The target is an NlpC/P60 family protein from Bacteroidota.

Target sequence: MKFYFMAGCLLFTTACSNIQEQNDTNDSATKTTLAAPLYDSIHDGLIQTNSVTPQQIVDYAETLIGIPYKYASANPQQGFDCSGFITYVFNHFNIEVPRSSVEFTNAYPEVPVDSAKEGDLILFTGTDSTEKAVGHMGIIVSNSNGSIVFIHSTSGKANGVTITPLNDYYKSRFVKIVSIFK

Starting minibinder sequence: LLELIKLYEKLMGNPEFIKEIRAEFKEALDYYLEKYKDSGDSDGFSRDVDKAFREIFERLMKKWSQ

A model of the two together, with the target as the first chain:
């Protein structure tokens, strides 16, 4: 495992040292109170956290290439499932997003494919052809004249974080594109 | 290990490092988009781009560790 894997591990470790102290003071599992900046972000539906741009999201996500896939995980030391990767990337910038891919379905404004830009989220059905709900997702890296490229964590051949063109396979599973930064 | 992680956190907050890494990532992506244009080889595209991005990231981390 190369440098990418180690870098992801440390971001996790730093969070442990600080969050552990705050976690100890709460004692209650029912606390859902968000910090004022995070609350404002959720309330608006379109995240504007001052200095965070779609480019920063994508640049950070790209440094995580090679981290393996891990079912039901958002832990960079073990790997990411599809939505765990998304959650981990956005949480790095203090942007709270849903944990499961299906929860993104109606969480943010839909944008047309022709208008999709770097940082938008692309949503797909899962691999079960009988299930029409969102079951997979990624972050758009580029849209060059309809040639969309996205980054995601997949259990497929890459078995981890990888950059993938929107090919016929993923087009057949396409549900929608949503924008957090619009 | 700990030193590398602290360096990573520091550099990801450095505008000049981010500008350089983004420029090199974009250049590599544009190259492979053209190389694989009309090829239909999505697996080859992903392998080459992923490898290029990992190599760029490792090189820049080392350069900026000086």
């Amino acid at each position: 495992m190369k440098f990418y894997f180690m870098a992801g591990c440390l971001l996790f470790t730093t969070a442990c040292s600080n969050i552990q102290e705050q976690n100890d003071t709460n004692d209650s599992a029912t606390k859902t109170t968000l910090a004022a900046p995070l609350y404002d972000s959720i309330h608006d539906g379109l995240i504007q956290t001052n200095s965070v741009t779609p480019q920063q999201i994508v640049d950070y996500a790209e440094t995580l290439i090679g981290i393996p896939y891990k079912y039901a995980s958002a832990n960079p030391q073990q790997g990411f499932d599809c939505s765990g990767f998304i959650t981990y990337v956005f949480n790095h910038f203090n942007i709270e997003v849903p944990r499961s891919s299906v929860e993104f379905t109606n969480a943010y404004p839909e944008v047309p494919v022709d208008s999709a830009k770097e940082g938008d989220l692309i949503l797909f059905t899962g691999t079960d052809s009988t299930e029409k709900a969102v079951g997979h997702m990624g972050i758009i890296v580029s849209n060059s004249n309809g040639s969309i490229v996205f980054i995601h964590s997949t259990s497929g051949k890459a078995n981890g974080v990888t950059i993938t063109p929107l090919n016929d396979y993923y087009k057949s599973r396409f549900v929608k594109i949503v924008s957090i930064f619009k | 290990l700990l030193e590398l992680i602290k360096l990573y956190e520091k550099l990801m907050g450095n505008p000049e490092f981010i500008k350089e890494i983004r420029a090199e990532f974009k250049e590599a992506l544009d190259y492979y988009l053209e190389k694989y244009k009309d090829s239909g080889d999505s697996d080859g595209f992903s392998r080459d781009v992923d490898k290029a991005f990992r190599e760029i990231f490792e090189r820049l981390m080392k350069k900026w560790s000086q």

All structures and outcomes here are computed rather than measured, so real binding may differ.

## Mutant 1: F45W

What happens when Phe45, in the binder's third helix, becomes the larger tryptophan?

Prediction: The mutant ranks lower than the starting design, which remains the parent sequence. Phe45 rests against target Val149 and Pro165, and tryptophan reaches Ile163 and Thr164 as well. The added contacts do not explain the drop, though the bigger ring may fit less comfortably.

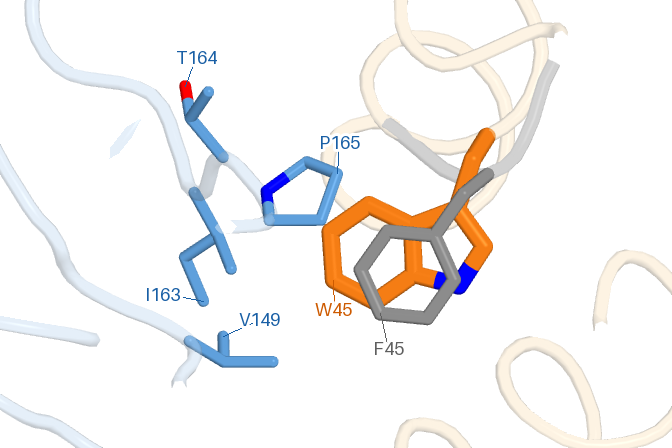
F45W is shown with the old side chain in gray, the new one in orange, and target Val149, Ile163, Thr164 and Pro165 in blue. Dashes in these pictures mark polar contacts in a single prediction; the text counts only contacts that most of the models share.

## Mutant 2: D50L

How does leucine fare in place of Asp50, also in the binder's third helix?

Prediction: The substitution is predicted to be damaging and is dropped. Asp50 touches target Ile65 and hydrogen-bonds to Thr162 and the Ile163 backbone. The mutant cannot be placed reliably, but a leucine side chain can form neither bond, which probably accounts for the loss.

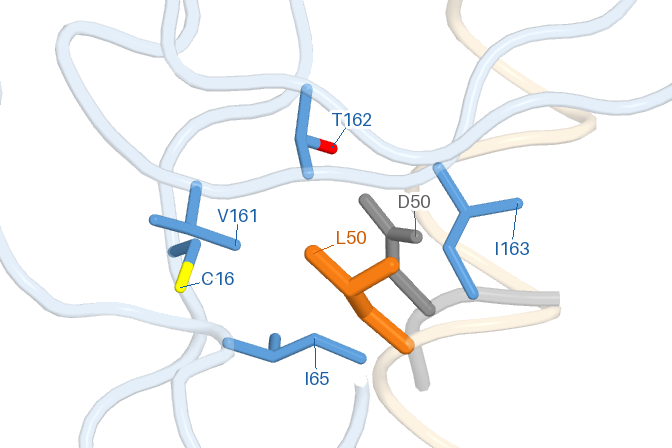
D50L is shown with target Ile65, Thr162 and Ile163.

## Mutant 3: F57N

What follows when Phe57, further along the same helix, becomes a small, polar asparagine?

Prediction: This mutant ranks higher and becomes the parent sequence. Both side chains contact target Thr63, but the binder shifts position. Its Leu2 now meets target Gln77, while its Tyr8 loses a hydrogen bond to Thr63 and its Met12 loses contact with that residue. The benefit may come from this overall repositioning.

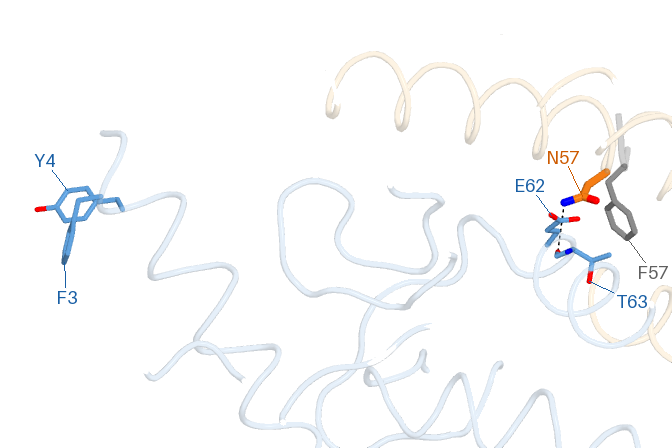
F57N is shown with target Glu62 and Thr63.

## Mutant 4: L29W

What is the effect of tryptophan at Leu29, in the binder's second helix?

Prediction: The mutant ranks far lower, so leucine stays. Leu29 only grazes target Val141, Ser142 and Val149, and no dependable arrangement emerges with tryptophan. There may be too little room for so large a ring.

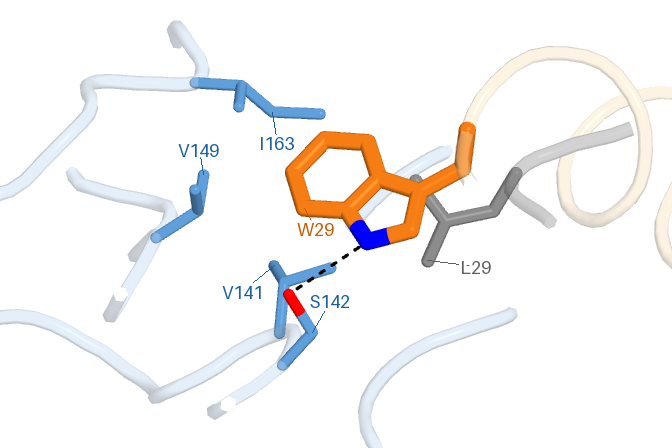
L29W appears beside target Val141, Ser142, Val149 and Ile163.

## Mutant 5: F45D

How does the binder respond to aspartate in place of its Phe45?

Prediction: This is predicted to be severely damaging, and Phe45 is retained. The mutant's placement is uncertain, but a short, charged side chain is a poor substitute for a ring lying on the nonpolar target residues Val149 and Pro165. Together with F45W, this suggests that both hydrophobicity and size matter.

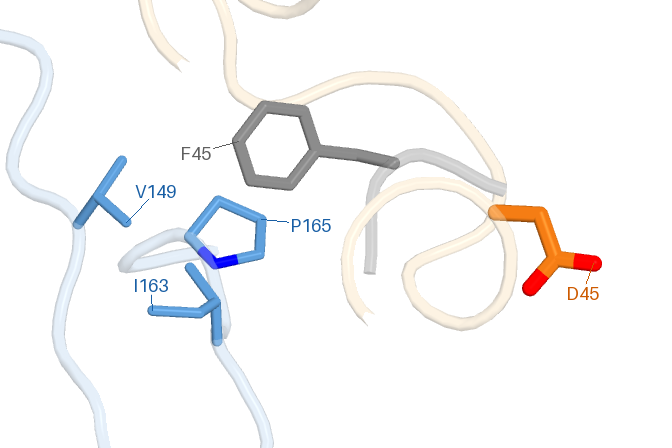
F45D, laid onto the earlier design's pose, is shown with target Val149, Ile163 and Pro165.

## Mutant 6: E9F

What happens if Glu9, in the binder's first helix, becomes phenylalanine?

Prediction: The mutant ranks much lower and is set aside. In the parent sequence, Glu9 hydrogen-bonds to target Tyr88 and lies against His92. Phenylalanine's contacts cannot be assigned with confidence, but its bulky, nonpolar ring plausibly suits these polar groups less well.

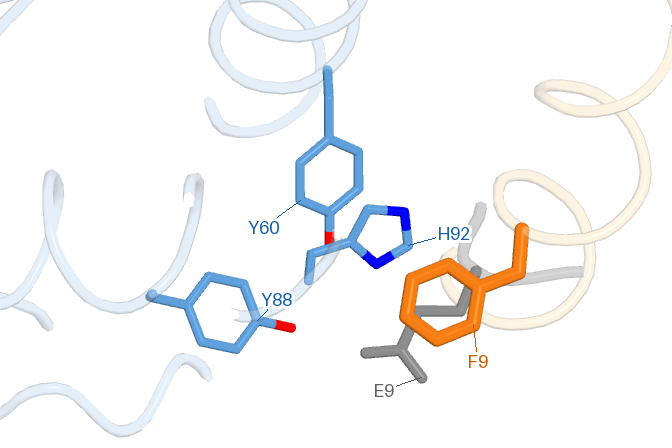
E9F is shown with target Tyr60, Tyr88 and His92.

## Mutant 7: R22Q

How does neutral glutamine compare with Arg22 in the binder's second helix?

Prediction: Glutamine is predicted to be strongly damaging, so arginine stays. Arg22 touches target Gln55 and forms salt bridges with Asp59 and Glu118. Gln22 hydrogen-bonds to Gln55 and Asp59, and binder Glu9 gains a bond to target Tyr60, yet these apparently cannot make up for the missing positive charge.

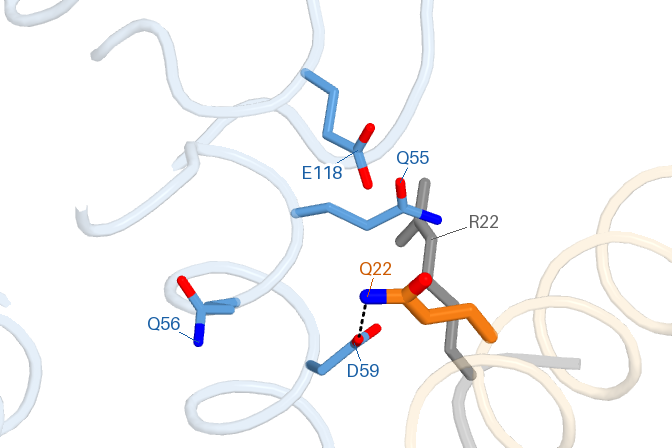
R22Q appears with target Gln55, Gln56, Asp59 and Glu118.

## Mutant 8: D50R

What does reversing the charge of binder Asp50 with arginine do?

Prediction: The mutant ranks lower, and Asp50 is kept. Arginine contacts target Ile65 and Ala158 and still hydrogen-bonds to Thr162, but the bond to the Ile163 backbone disappears. Binder Arg22 also loses its salt bridge to target Glu118. Neither leucine nor arginine supplies aspartate's backbone bond, which may explain both results.

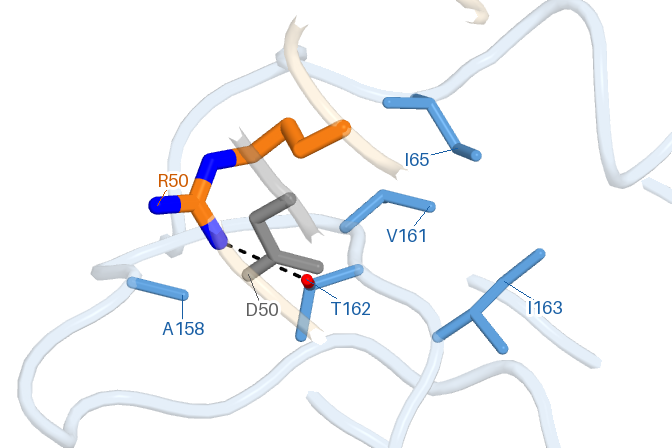
D50R is shown with target Ile65, Ala158, Thr162 and Ile163.

## Mutant 9: M12E

What results from exchanging Met12, in the binder's first helix, for glutamate?

Prediction: The substitution is predicted to be highly advantageous and joins F57N in the parent sequence. Met12 leans on target Tyr60, whereas Glu12 contacts His92 and hydrogen-bonds to it. Binder Glu9 also gains a hydrogen bond to Tyr60. Carboxylates are good acceptors for histidine and tyrosine donors, a likely source of the gain.

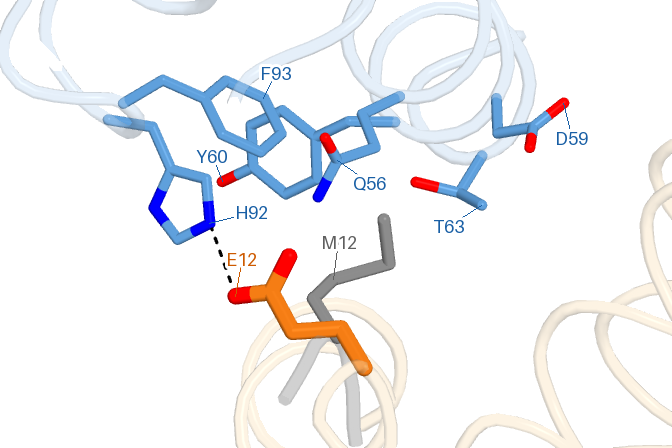
M12E is shown among target residues including Tyr60, Thr63 and His92.

## Mutant 10: E9D

What happens when binder Glu9 is shortened to aspartate?

Prediction: The change is predicted to be tolerated, ranking about the same, and is not carried forward. Glu9 hydrogen-bonds to target Tyr60 and contacts His92, while Asp9 scarcely reaches either. Binder Ile5 picks up target Pro76, and binder Arg22 loses its bridge to target Glu118. Given E9F, a modest size or acidic character may matter more here than any particular bond.

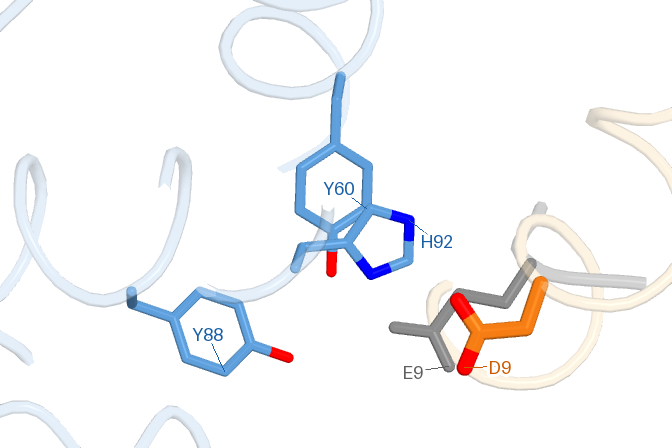
E9D appears with target Tyr60, Tyr88 and His92.

## Mutant 11: F25R

How does arginine fare in place of Phe25, in the binder's second helix?

Prediction: The mutant ranks higher, and F25R enters the parent sequence. Phe25 sits against target Glu62 and Thr63. Arginine keeps the Glu62 contact, adds a salt bridge to it, and hydrogen-bonds to Thr63 and the Asp59 backbone, so it appears better matched to this acidic, polar patch.

Elsewhere, binder Tyr8 and Glu9 gain packing against target Asp59 and Tyr60, respectively. Binder Asn57 leaves target Thr63 to hydrogen-bond with the Glu62 backbone, and binder Arg22 gives up its bridge to target Glu118.

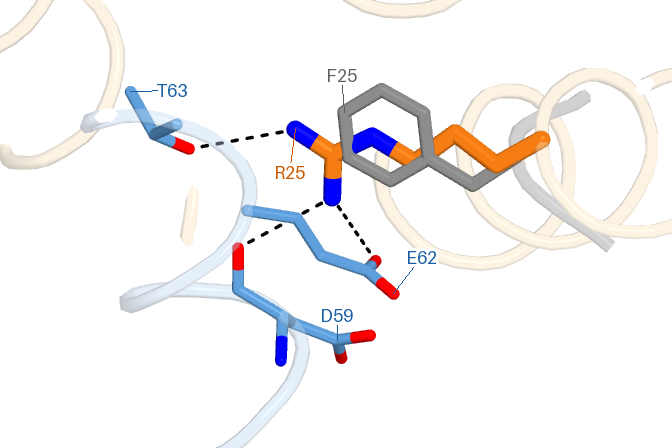
F25R is shown with target Asp59, Glu62 and Thr63.

## Mutant 12: I18V

What does trimming Ile18 to valine do in the binder's second helix?

Prediction: The ranking is essentially unchanged, and the parent sequence keeps isoleucine. Both residues merely brush target Asp59, so the missing carbon probably contributes little to the interface.

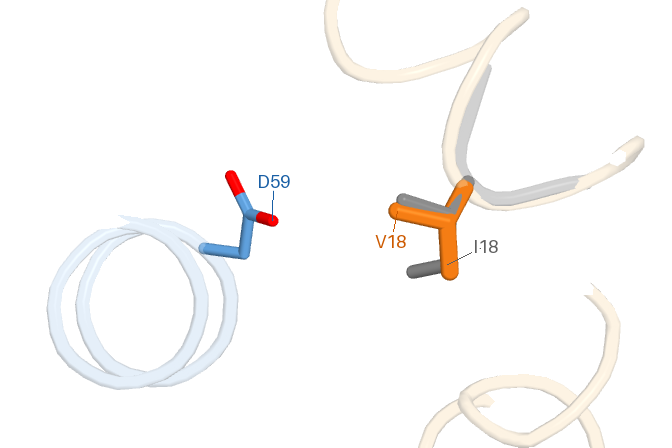
I18V appears beside target Asp59.

## Mutant 13: R22K

How does lysine compare with the binder's Arg22?

Prediction: Lysine is predicted to be tolerated, with no clear gain, so Arg22 remains. Lys22 loses the contact with target Gln55 but preserves the salt bridge to Asp59. Set beside R22Q, this points to positive charge as the important feature.

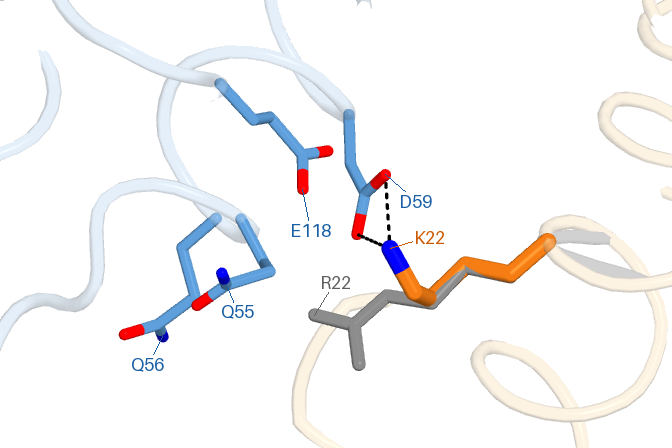
R22K is shown with target Gln55, Gln56, Asp59 and Glu118.

## Mutant 14: Y8T

What follows when Tyr8, in the binder's first helix, becomes threonine?

Prediction: This mutant ranks lower and is not kept. Tyr8 spans target Asp59, Tyr60 and Thr63, whereas threonine reaches only Tyr60. Nearby, binder Leu1 trades target Gly66 and Ile67 for Gln77, binder Leu2 loses target Pro76, and binder Leu4 gains target Thr63 and Leu64. The broad ring may help seat the whole helix.

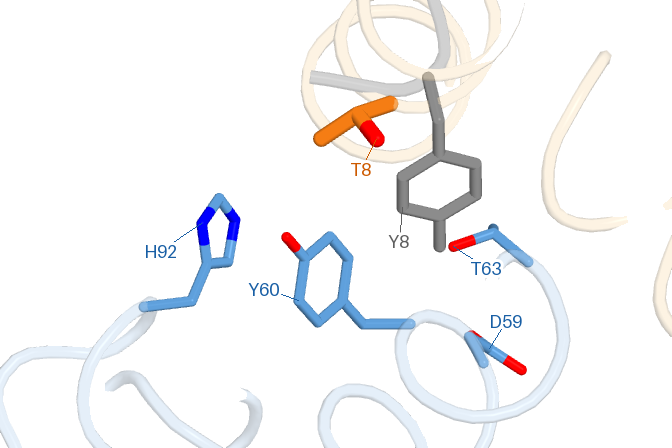
Y8T appears with target Asp59, Tyr60, Thr63 and His92.

## Mutant 15: F53L

What is the effect of leucine at Phe53, in the binder's third helix?

Prediction: The mutant ranks about level with the parent sequence, which stays as it is. Leucine keeps the ring's contacts with target Glu62 and Ile65 but loses Ile163. A smaller hydrophobic side chain seems sufficient here.

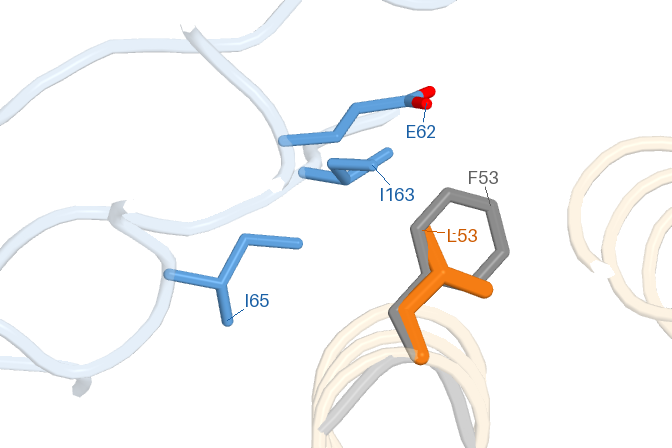
F53L is shown with target Glu62, Ile65 and Ile163.

## Mutant 16: L1R

What happens when Leu1, in the loop at the binder's N-terminus, becomes arginine?

Prediction: The substitution is predicted to be tolerated, leaving the rank much the same, and is not adopted. Both side chains lie against target Gly66 and Ile67, perhaps because arginine's hydrocarbon stem can stand in for leucine.

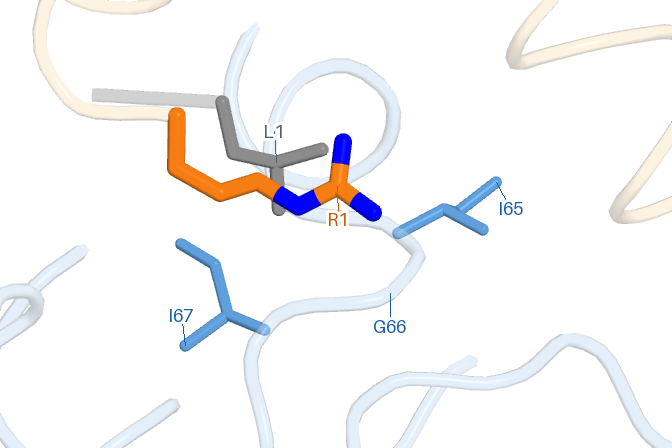
L1R is shown with target Ile65, Gly66 and Ile67, with the old binder laid onto the new pose.

## What the predictions favor

The best design overall carries F57N, M12E and F25R. It ranks far higher than the start, and its interface is predicted with confidence.

Final sequence: LLELIKLYEKLEGNPEFIKEIRAERKEALDYYLEKYKDSGDSDGFSRDVDKAFREINERLMKKWSQ

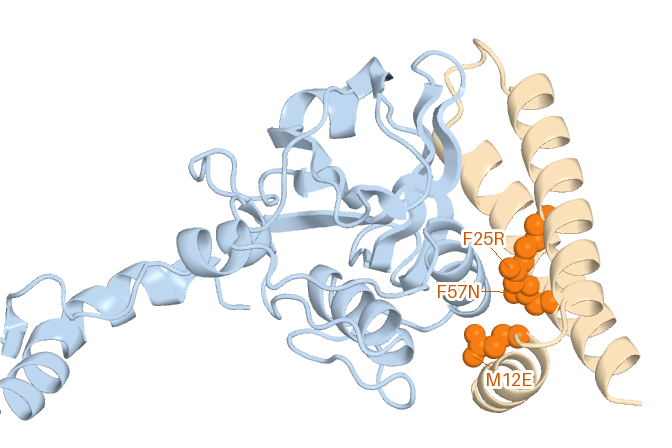
The whole final complex is shown with the target in pale blue, the binder in pale orange, and the side chains changed by M12E, F25R and F57N as orange spheres.

In the binder's first helix, the predictions favor a broad ring at Tyr8, an acidic residue at position 9, and Glu12 as a hydrogen-bond partner for target His92. In the second, they favor positive charge: arginine or lysine at 22 facing target Asp59, and Arg25 facing target Glu62. In the third, they favor Phe45 against target Val149 and Pro165, Asp50 bonded to target Thr162 and the Ile163 backbone, phenylalanine or leucine at 53, and asparagine over phenylalanine at 57. Binder positions 1 and 18 accept the substitutions tried.

The predictions weigh most heavily against large aromatic side chains at binder positions 9 and 29, loss of the charge at 22, and an acid at 45. They also argue against enlarging Phe45, shrinking Tyr8, or replacing Asp50 with a hydrophobic or positive residue.